# Designing a minibinder against a KTSC domain-containing protein

This site on a KTSC domain-containing protein from Alphaproteobacteria mixes acidic side chains with aromatic rings and a methionine. A binder has to cover the nonpolar surface without stranding charged groups away from water. All structures here are computed, and their implications for binding are predictions that no experiment has checked.

Target sequence: MFISPKYVPDAQWDPERWNGLSQEEAMEQMPGDVVMELGEEIASQSWRNGSWSNVYEYNGKFYSFDEVDMVEFDSPQDAFKRANIGRNDFDEIDSQYVDSKYKHLV

Starting binder sequence: SKKEKNRIIVDIQKRIREVKKNPNDPEIRRIARIVLSQAISLFKITGDLMLSRLIRKLSRLLA

Predicted structure:
Amino acid sequence: MFISPKYVPDAQWDPERWNGLSQEEAMEQMPGDVVMELGEEIASQSWRNGSWSNVYEYNGKFYSFDEVDMVEFDSPQDAFKRANIGRNDFDEIDSQYVDSKYKHLV
Amino acid sequence: SKKEKNRIIVDIQKRIREVKKNPNDPEIRRIARIVLSQAISLFKITGDLMLSRLIRKLSRLLA
Repeated sequence: MFISPKYVPDAQWDPERWNGLSQEEAMEQMPGDVVMELGEEIASQSWRNGSWSNVYEYNGKFYSFDEVDMVEFDSPQDAFKRANIGRNDFDEIDSQYVDSKYKHLV
Repeated sequence: SKKEKNRIIVDIQKRIREVKKNPNDPEIRRIARIVLSQAISLFKITGDLMLSRLIRKLSRLLA
């Protein structure tokens, strides 16, 4: 079953956990918290200098994370690019995870 | 240090993936609880937002 990208009911959405907020309101106010708690990590990478990034999929969108920001994308390709998944020209890759569904993007 | 914080962040991400893939494996869950404890200790010192989010996610998986 394919989940629509807009107002997908989250079976785990508990308004009490989210201070009475709807899913839409929580995504407006604390999107990183919602995405990381309820989303699926599809990529993660760290470099020898200690830096890291990862990518989450949530509600049909893709989110890159690093030490500073979360950025939303419509495509996994753009999220992977922003998160530098697969890149080793700045520093050696220390560890990498890529969901098998998305390995073709690396 | 910042480098140690980042290593714990990377490690807890790994344990989340392992627990999700093997939710009833007692050794995977035991290791994840150790890493969770380390992350909680570091969160108390740093207040790091990413640690807070990851601690919450792993705690729910281990409950």

The 63-residue minibinder meets the target through helices 1 and 3. Each trial is compared with the working design, the best one up to that point.

## Trial 1: Asn6Tyr and Met50Gln

With Asn6Tyr and Met50Gln, the design is expected to be a much weaker binder, and it has no reliable pose. In helix 1, Asn6 hydrogen-bonds to the target's Trp52, Glu67 and Gly50 backbone. In helix 3, Met50 rests on target Met36, Trp52 and Phe65. Either added bulk in the polar network or an amide on the nonpolar patch could be responsible.

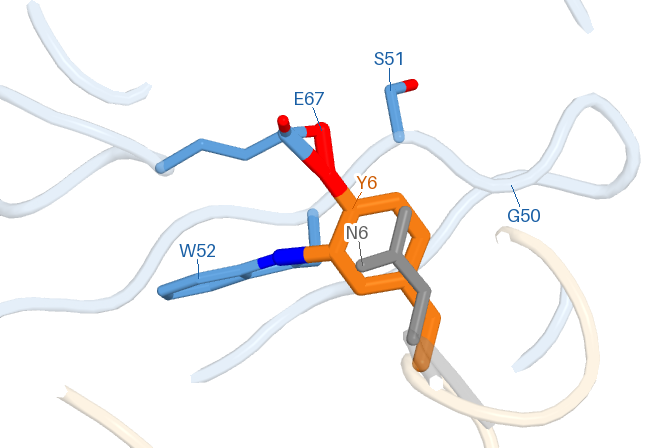
Asn6Tyr near target Gly50, Trp52 and Glu67, with the old side chain gray, the new one orange and target residues blue. Only one of the repeated predictions is pictured each time, with dashes for its possible hydrogen bonds; the description keeps to bonds found in a majority of the models.

## Trial 2: Lys20Tyr

Lys20Tyr is expected to give a much weaker binder. Lys20, in helix 1, forms a salt bridge with target Glu40, which neutral tyrosine cannot do. That loss may explain why the variant finds no convincing placement.

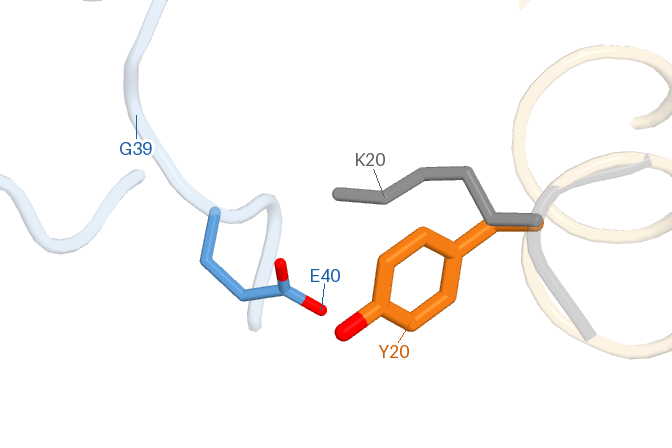
Lys20Tyr overlaid on the earlier pose, beside target Gly39 and Glu40.

## Trial 3: Arg17Phe

The Arg17Phe variant is expected to be a far weaker binder, with an uncertain pose. The binder's Arg17, in helix 1, lies against target Tyr97 and pairs with Glu41. Phenylalanine offers packing surface but no charge, which suggests that the salt bridge matters.

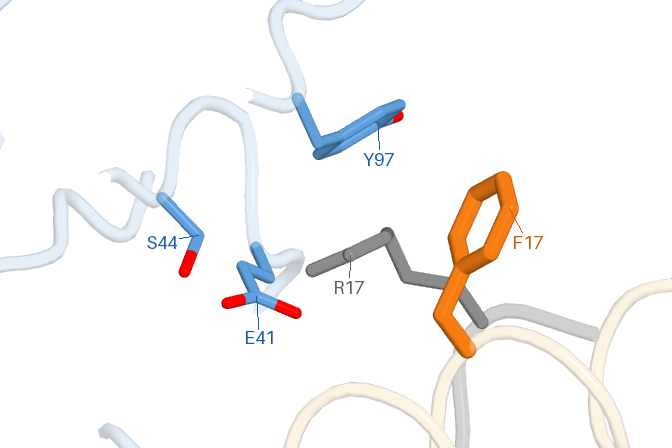
Arg17Phe with target Glu41, Ser44 and Tyr97.

## Trial 4: Ile9Leu and Leu54Asp

Together, Ile9Leu and Leu54Asp are expected to make a much weaker binder, and no dependable complex emerges. Ile9 in helix 1 touches target Trp52, while Leu54 in helix 3 touches target Met36. A carboxylate against methionine seems the likelier problem, but neither mutation is tested alone.

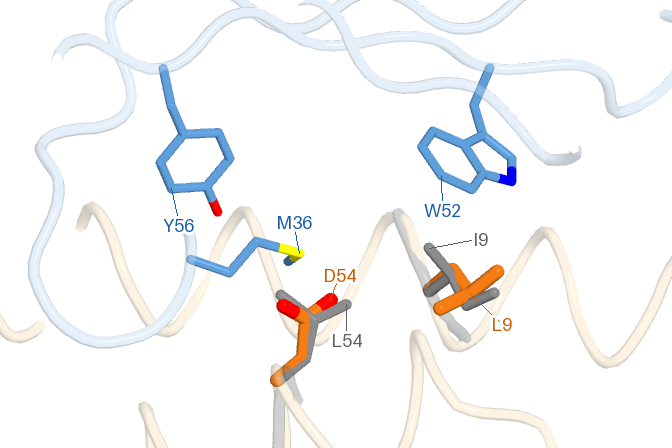
Ile9Leu and Leu54Asp superposed on the earlier pose, near target Met36, Trp52 and Tyr56.

## Trial 5: Gln13Thr and Lys57Tyr

A much weaker binder is expected from Gln13Thr with Lys57Tyr. Gln13 in helix 1 hydrogen-bonds to target Ser44, and Lys57 in helix 3 to the target backbone at Met36 and Gly39. Threonine has less reach, and tyrosine lacks an amino group to offer those carbonyls. The new pose is too uncertain to separate the effects.

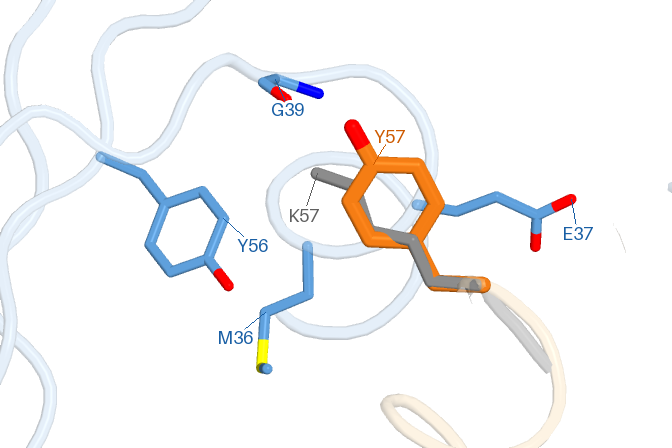
Lys57Tyr placed on the earlier pose, next to target Met36, Glu37, Gly39 and Tyr56.

## Trial 6: Gln13Met

Gln13Met is expected to produce a stronger binder and enters the working design. The hydrogen bond to target Ser44 gives way to packing against target Trp52 and Asn54. Covering the tryptophan with a flexible nonpolar chain appears to be worth more than the polar contact.

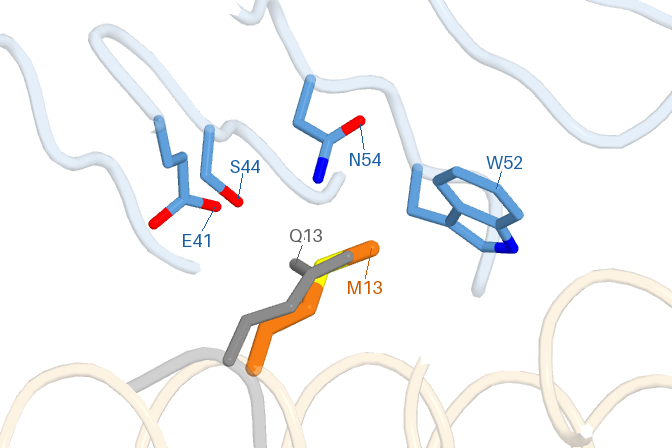
Gln13Met among target Glu41, Ser44, Trp52 and Asn54.

## Trial 7: Arg56Val

With Arg56Val, the design is expected to be about as strong a binder, so Arg56 stays. This helix 3 arginine leans on the target's Arg17, bringing like charges together. Valine only grazes target Arg17 and Glu37, and the binder's Arg60 also stops packing on that arginine. Reduced repulsion may offset the lost contact.

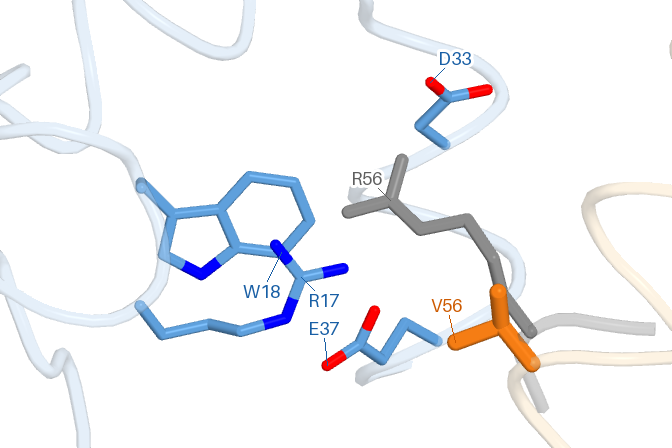
Arg56Val facing target Arg17, Trp18, Asp33 and Glu37.

## Trial 8: Met50Ile and Arg53Lys

Combining Met50Ile with Arg53Lys is expected to yield a weaker binder. Ile50 still touches target Trp52 but loses Met36 and Phe65. Lys53, in helix 3, keeps arginine's salt bridge to target Asp33 and its contact with Met36, but not with Gly32. Thinner packing could explain the decline, though the share of each mutation is unknown.

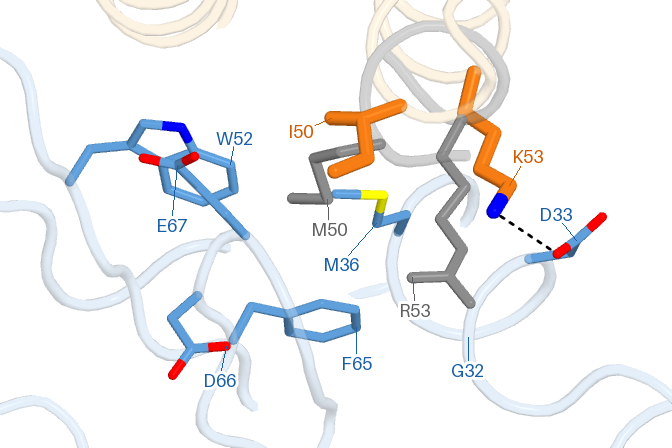
Met50Ile and Arg53Lys with target Gly32, Asp33, Met36, Trp52 and Phe65.

## Trial 9: Asn6His and Arg53Glu

The design carrying Asn6His and Arg53Glu is expected to be a far weaker binder and cannot be placed reliably. Glutamate turns the attraction to target Asp33 into likely repulsion. Histidine may also fit poorly into Asn6's hydrogen bonds with target Gly50, Trp52 and Glu67, so either could contribute.

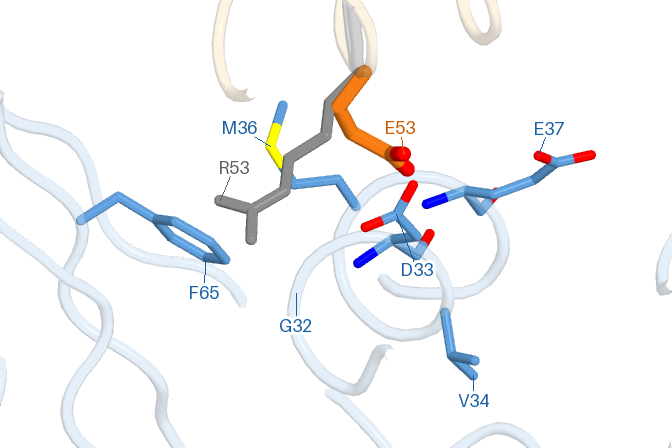
Arg53Glu overlaid on the earlier pose, near target Gly32, Asp33, Met36 and Glu37.

## Trial 10: Leu54Lys

Leu54Lys is expected to make a much weaker binder. Lysine keeps leucine's contact with target Met36 and adds a hydrogen bond to target Tyr56. However, the binder's Met50 loses its packing on Met36, and Lys57 its bond to that residue's backbone. As aspartate here also suggests, charge seems to suit this spot poorly.

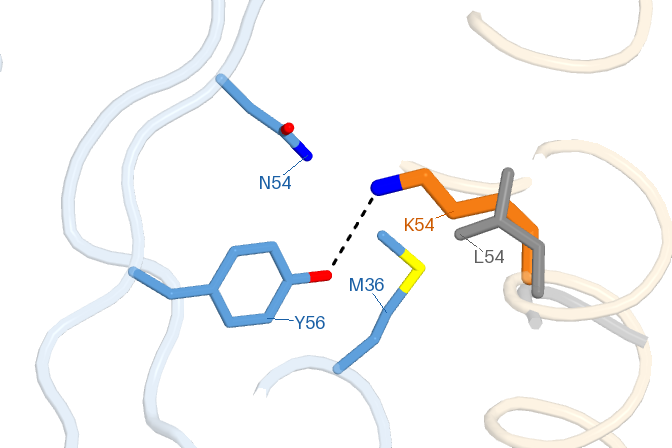
Leu54Lys beside target Met36, Asn54 and Tyr56.

## Trial 11: Met50Val

Met50Val is expected to leave the design a similarly strong binder and is not adopted. Valine holds target Met36 and Trp52 but misses Phe65. The binder's Lys57 gains packing on target Glu37 as Arg60 loses it, and Leu54 leaves Met36. A smaller nonpolar side chain apparently suffices at position 50.

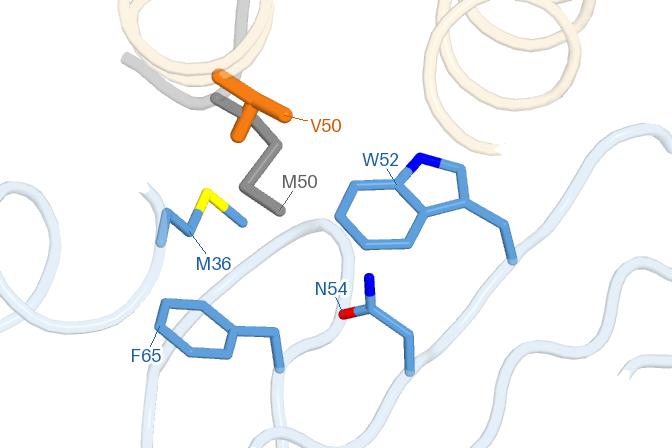
Met50Val with target Met36, Trp52 and Phe65.

## Trial 12: Lys2Arg

A stronger binder is expected from Lys2Arg, which is carried forward. At the start of helix 1, both side chains form a salt bridge with target Glu67. The broader guanidinium group may pair more favorably, but the contacts alone do not explain the gain.

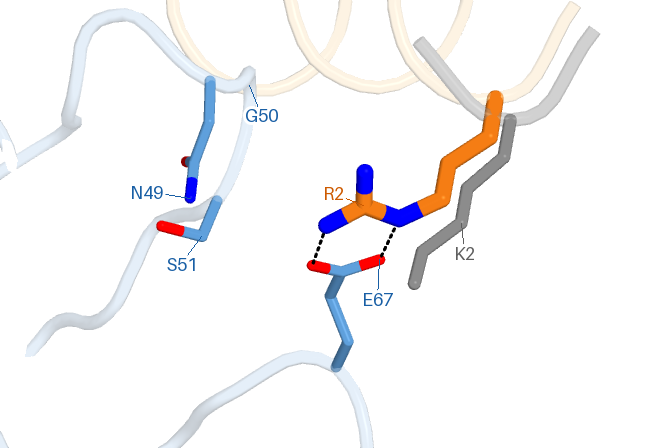
Lys2Arg near target Asn49, Gly50 and Glu67.

## Trial 13: Asn6Gln

The Asn6Gln variant is expected to be a much weaker binder. Glutamine bonds to the target backbone at Trp47 and Ser51, abandoning asparagine's bonds to Gly50, Trp52 and Glu67. The binder's Val10 also loses contact with target Ser46 and Trp52. One extra methylene seems to overshoot the site, consistent with the results for variants carrying the larger tyrosine and histidine.

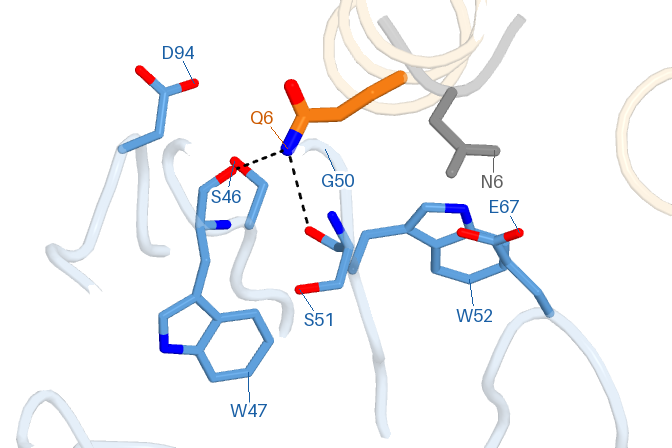
Asn6Gln among target Ser46, Trp47, Gly50, Ser51, Trp52 and Glu67.

## Trial 14: Arg2Asp and Ile9Lys

Arg2Asp plus Ile9Lys is expected to give a far weaker binder. Asp2 makes no lasting target contact. Lys9 stays against target Trp52 and takes over the salt bridge with Glu67, while the binder's Asn6 loses its bond to that glutamate. Moving the positive charge apparently cannot replace the original arrangement, though neither mutation is isolated.

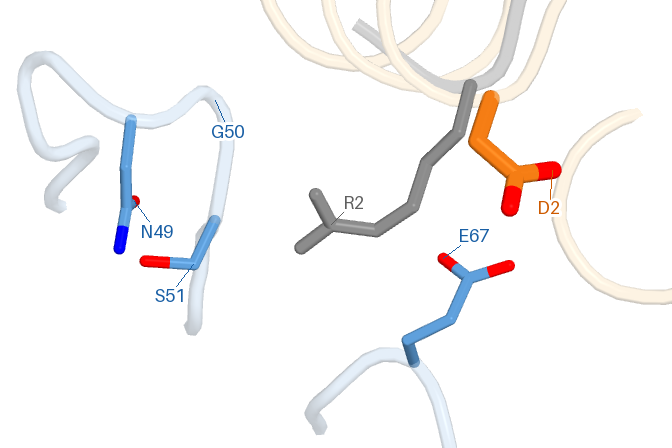
Arg2Asp beside target Asn49, Gly50 and Glu67.

## Trial 15: Lys3Leu and Ile12Met

With Lys3Leu and Ile12Met, both in helix 1, the design is expected to be a stronger binder, and both are kept. Lys3 hydrogen-bonds to the backbone of target Arg48, whereas leucine merely brushes Asn49 and Gly50. Neither residue at position 12 contacts the target steadily, and the binder's Lys57 loses its bond to target Gly39. These contacts do not account for the improvement.

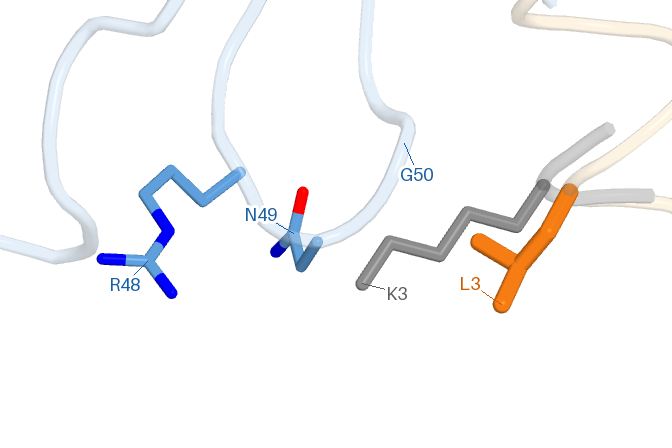
Lys3Leu next to target Arg48, Asn49 and Gly50.

## Trial 16: Leu3Phe and Arg56Leu

Leu3Phe with Arg56Leu is expected to give a binder of much the same strength, so the working design stands. Phe3 settles against target Asn49 and Gly50. Leu56 gives up arginine's current contacts: a salt bridge to target Glu37, packing on Trp18 and a bond to the target's Arg17 backbone. Gains and losses may cancel, or both positions may simply be tolerant.

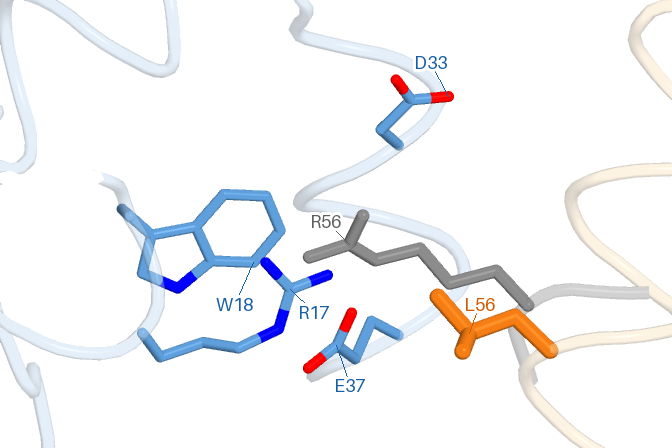
Arg56Leu facing target Arg17, Trp18, Asp33 and Glu37.

## Trial 17: Arg53Thr

Arg53Thr is expected to make a much weaker binder. Threonine still touches target Met36, but reduces the Asp33 salt bridge to a hydrogen bond and misses Gly32 and Phe65. The binder's Met50, Leu54 and Arg56 each lose a contact too. Arginine's length and charge both seem to support this part of the interface.

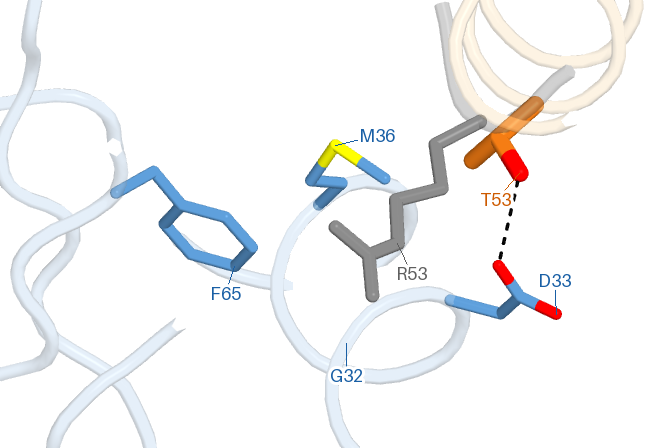
Arg53Thr with target Gly32, Asp33, Met36 and Phe65.

## What the target wants from a binder

The best design overall comes from trial 15 and carries Lys2Arg, Lys3Leu, Ile12Met and Gln13Met. It is expected to be a much stronger binder than the starting design, and its modeled interface is well defined.

Final binder sequence: SRLEKNRIIVDMMKRIREVKKNPNDPEIRRIARIVLSQAISLFKITGDLMLSRLIRKLSRLLA

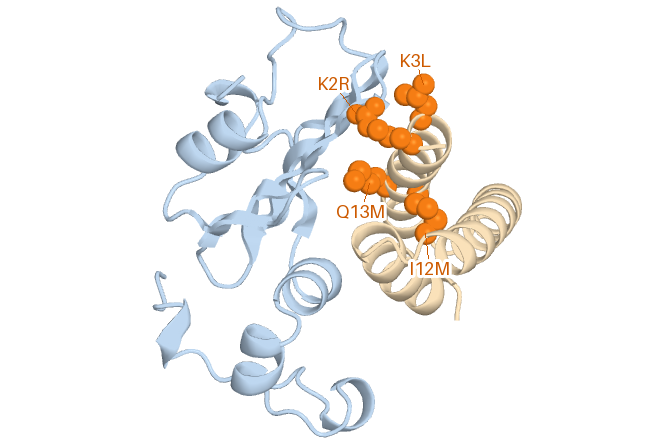
The final complex, with the target pale blue, the binder pale orange and side chains that differ from the start as orange spheres.

The predictions favor nonpolar cover for target Trp52 and Met36, supplied by the binder's Ile9, Val10, Met13, Met50 and Leu54, with valine also acceptable at position 50. They favor the short amide of Asn6 among target Gly50, Trp52 and Glu67. Around these, positive side chains meet the target's acids: binder Arg2 pairs with Glu67, Arg17 with Glu41, Lys20 with Glu40 and Arg53 with Asp33. Binder position 56 is more forgiving, while Lys57 and Arg60 make contacts whose individual value is untested.

The models argue against enlarging binder position 6, placing charge at 54, or removing the positive charge at 17, 20 or 53.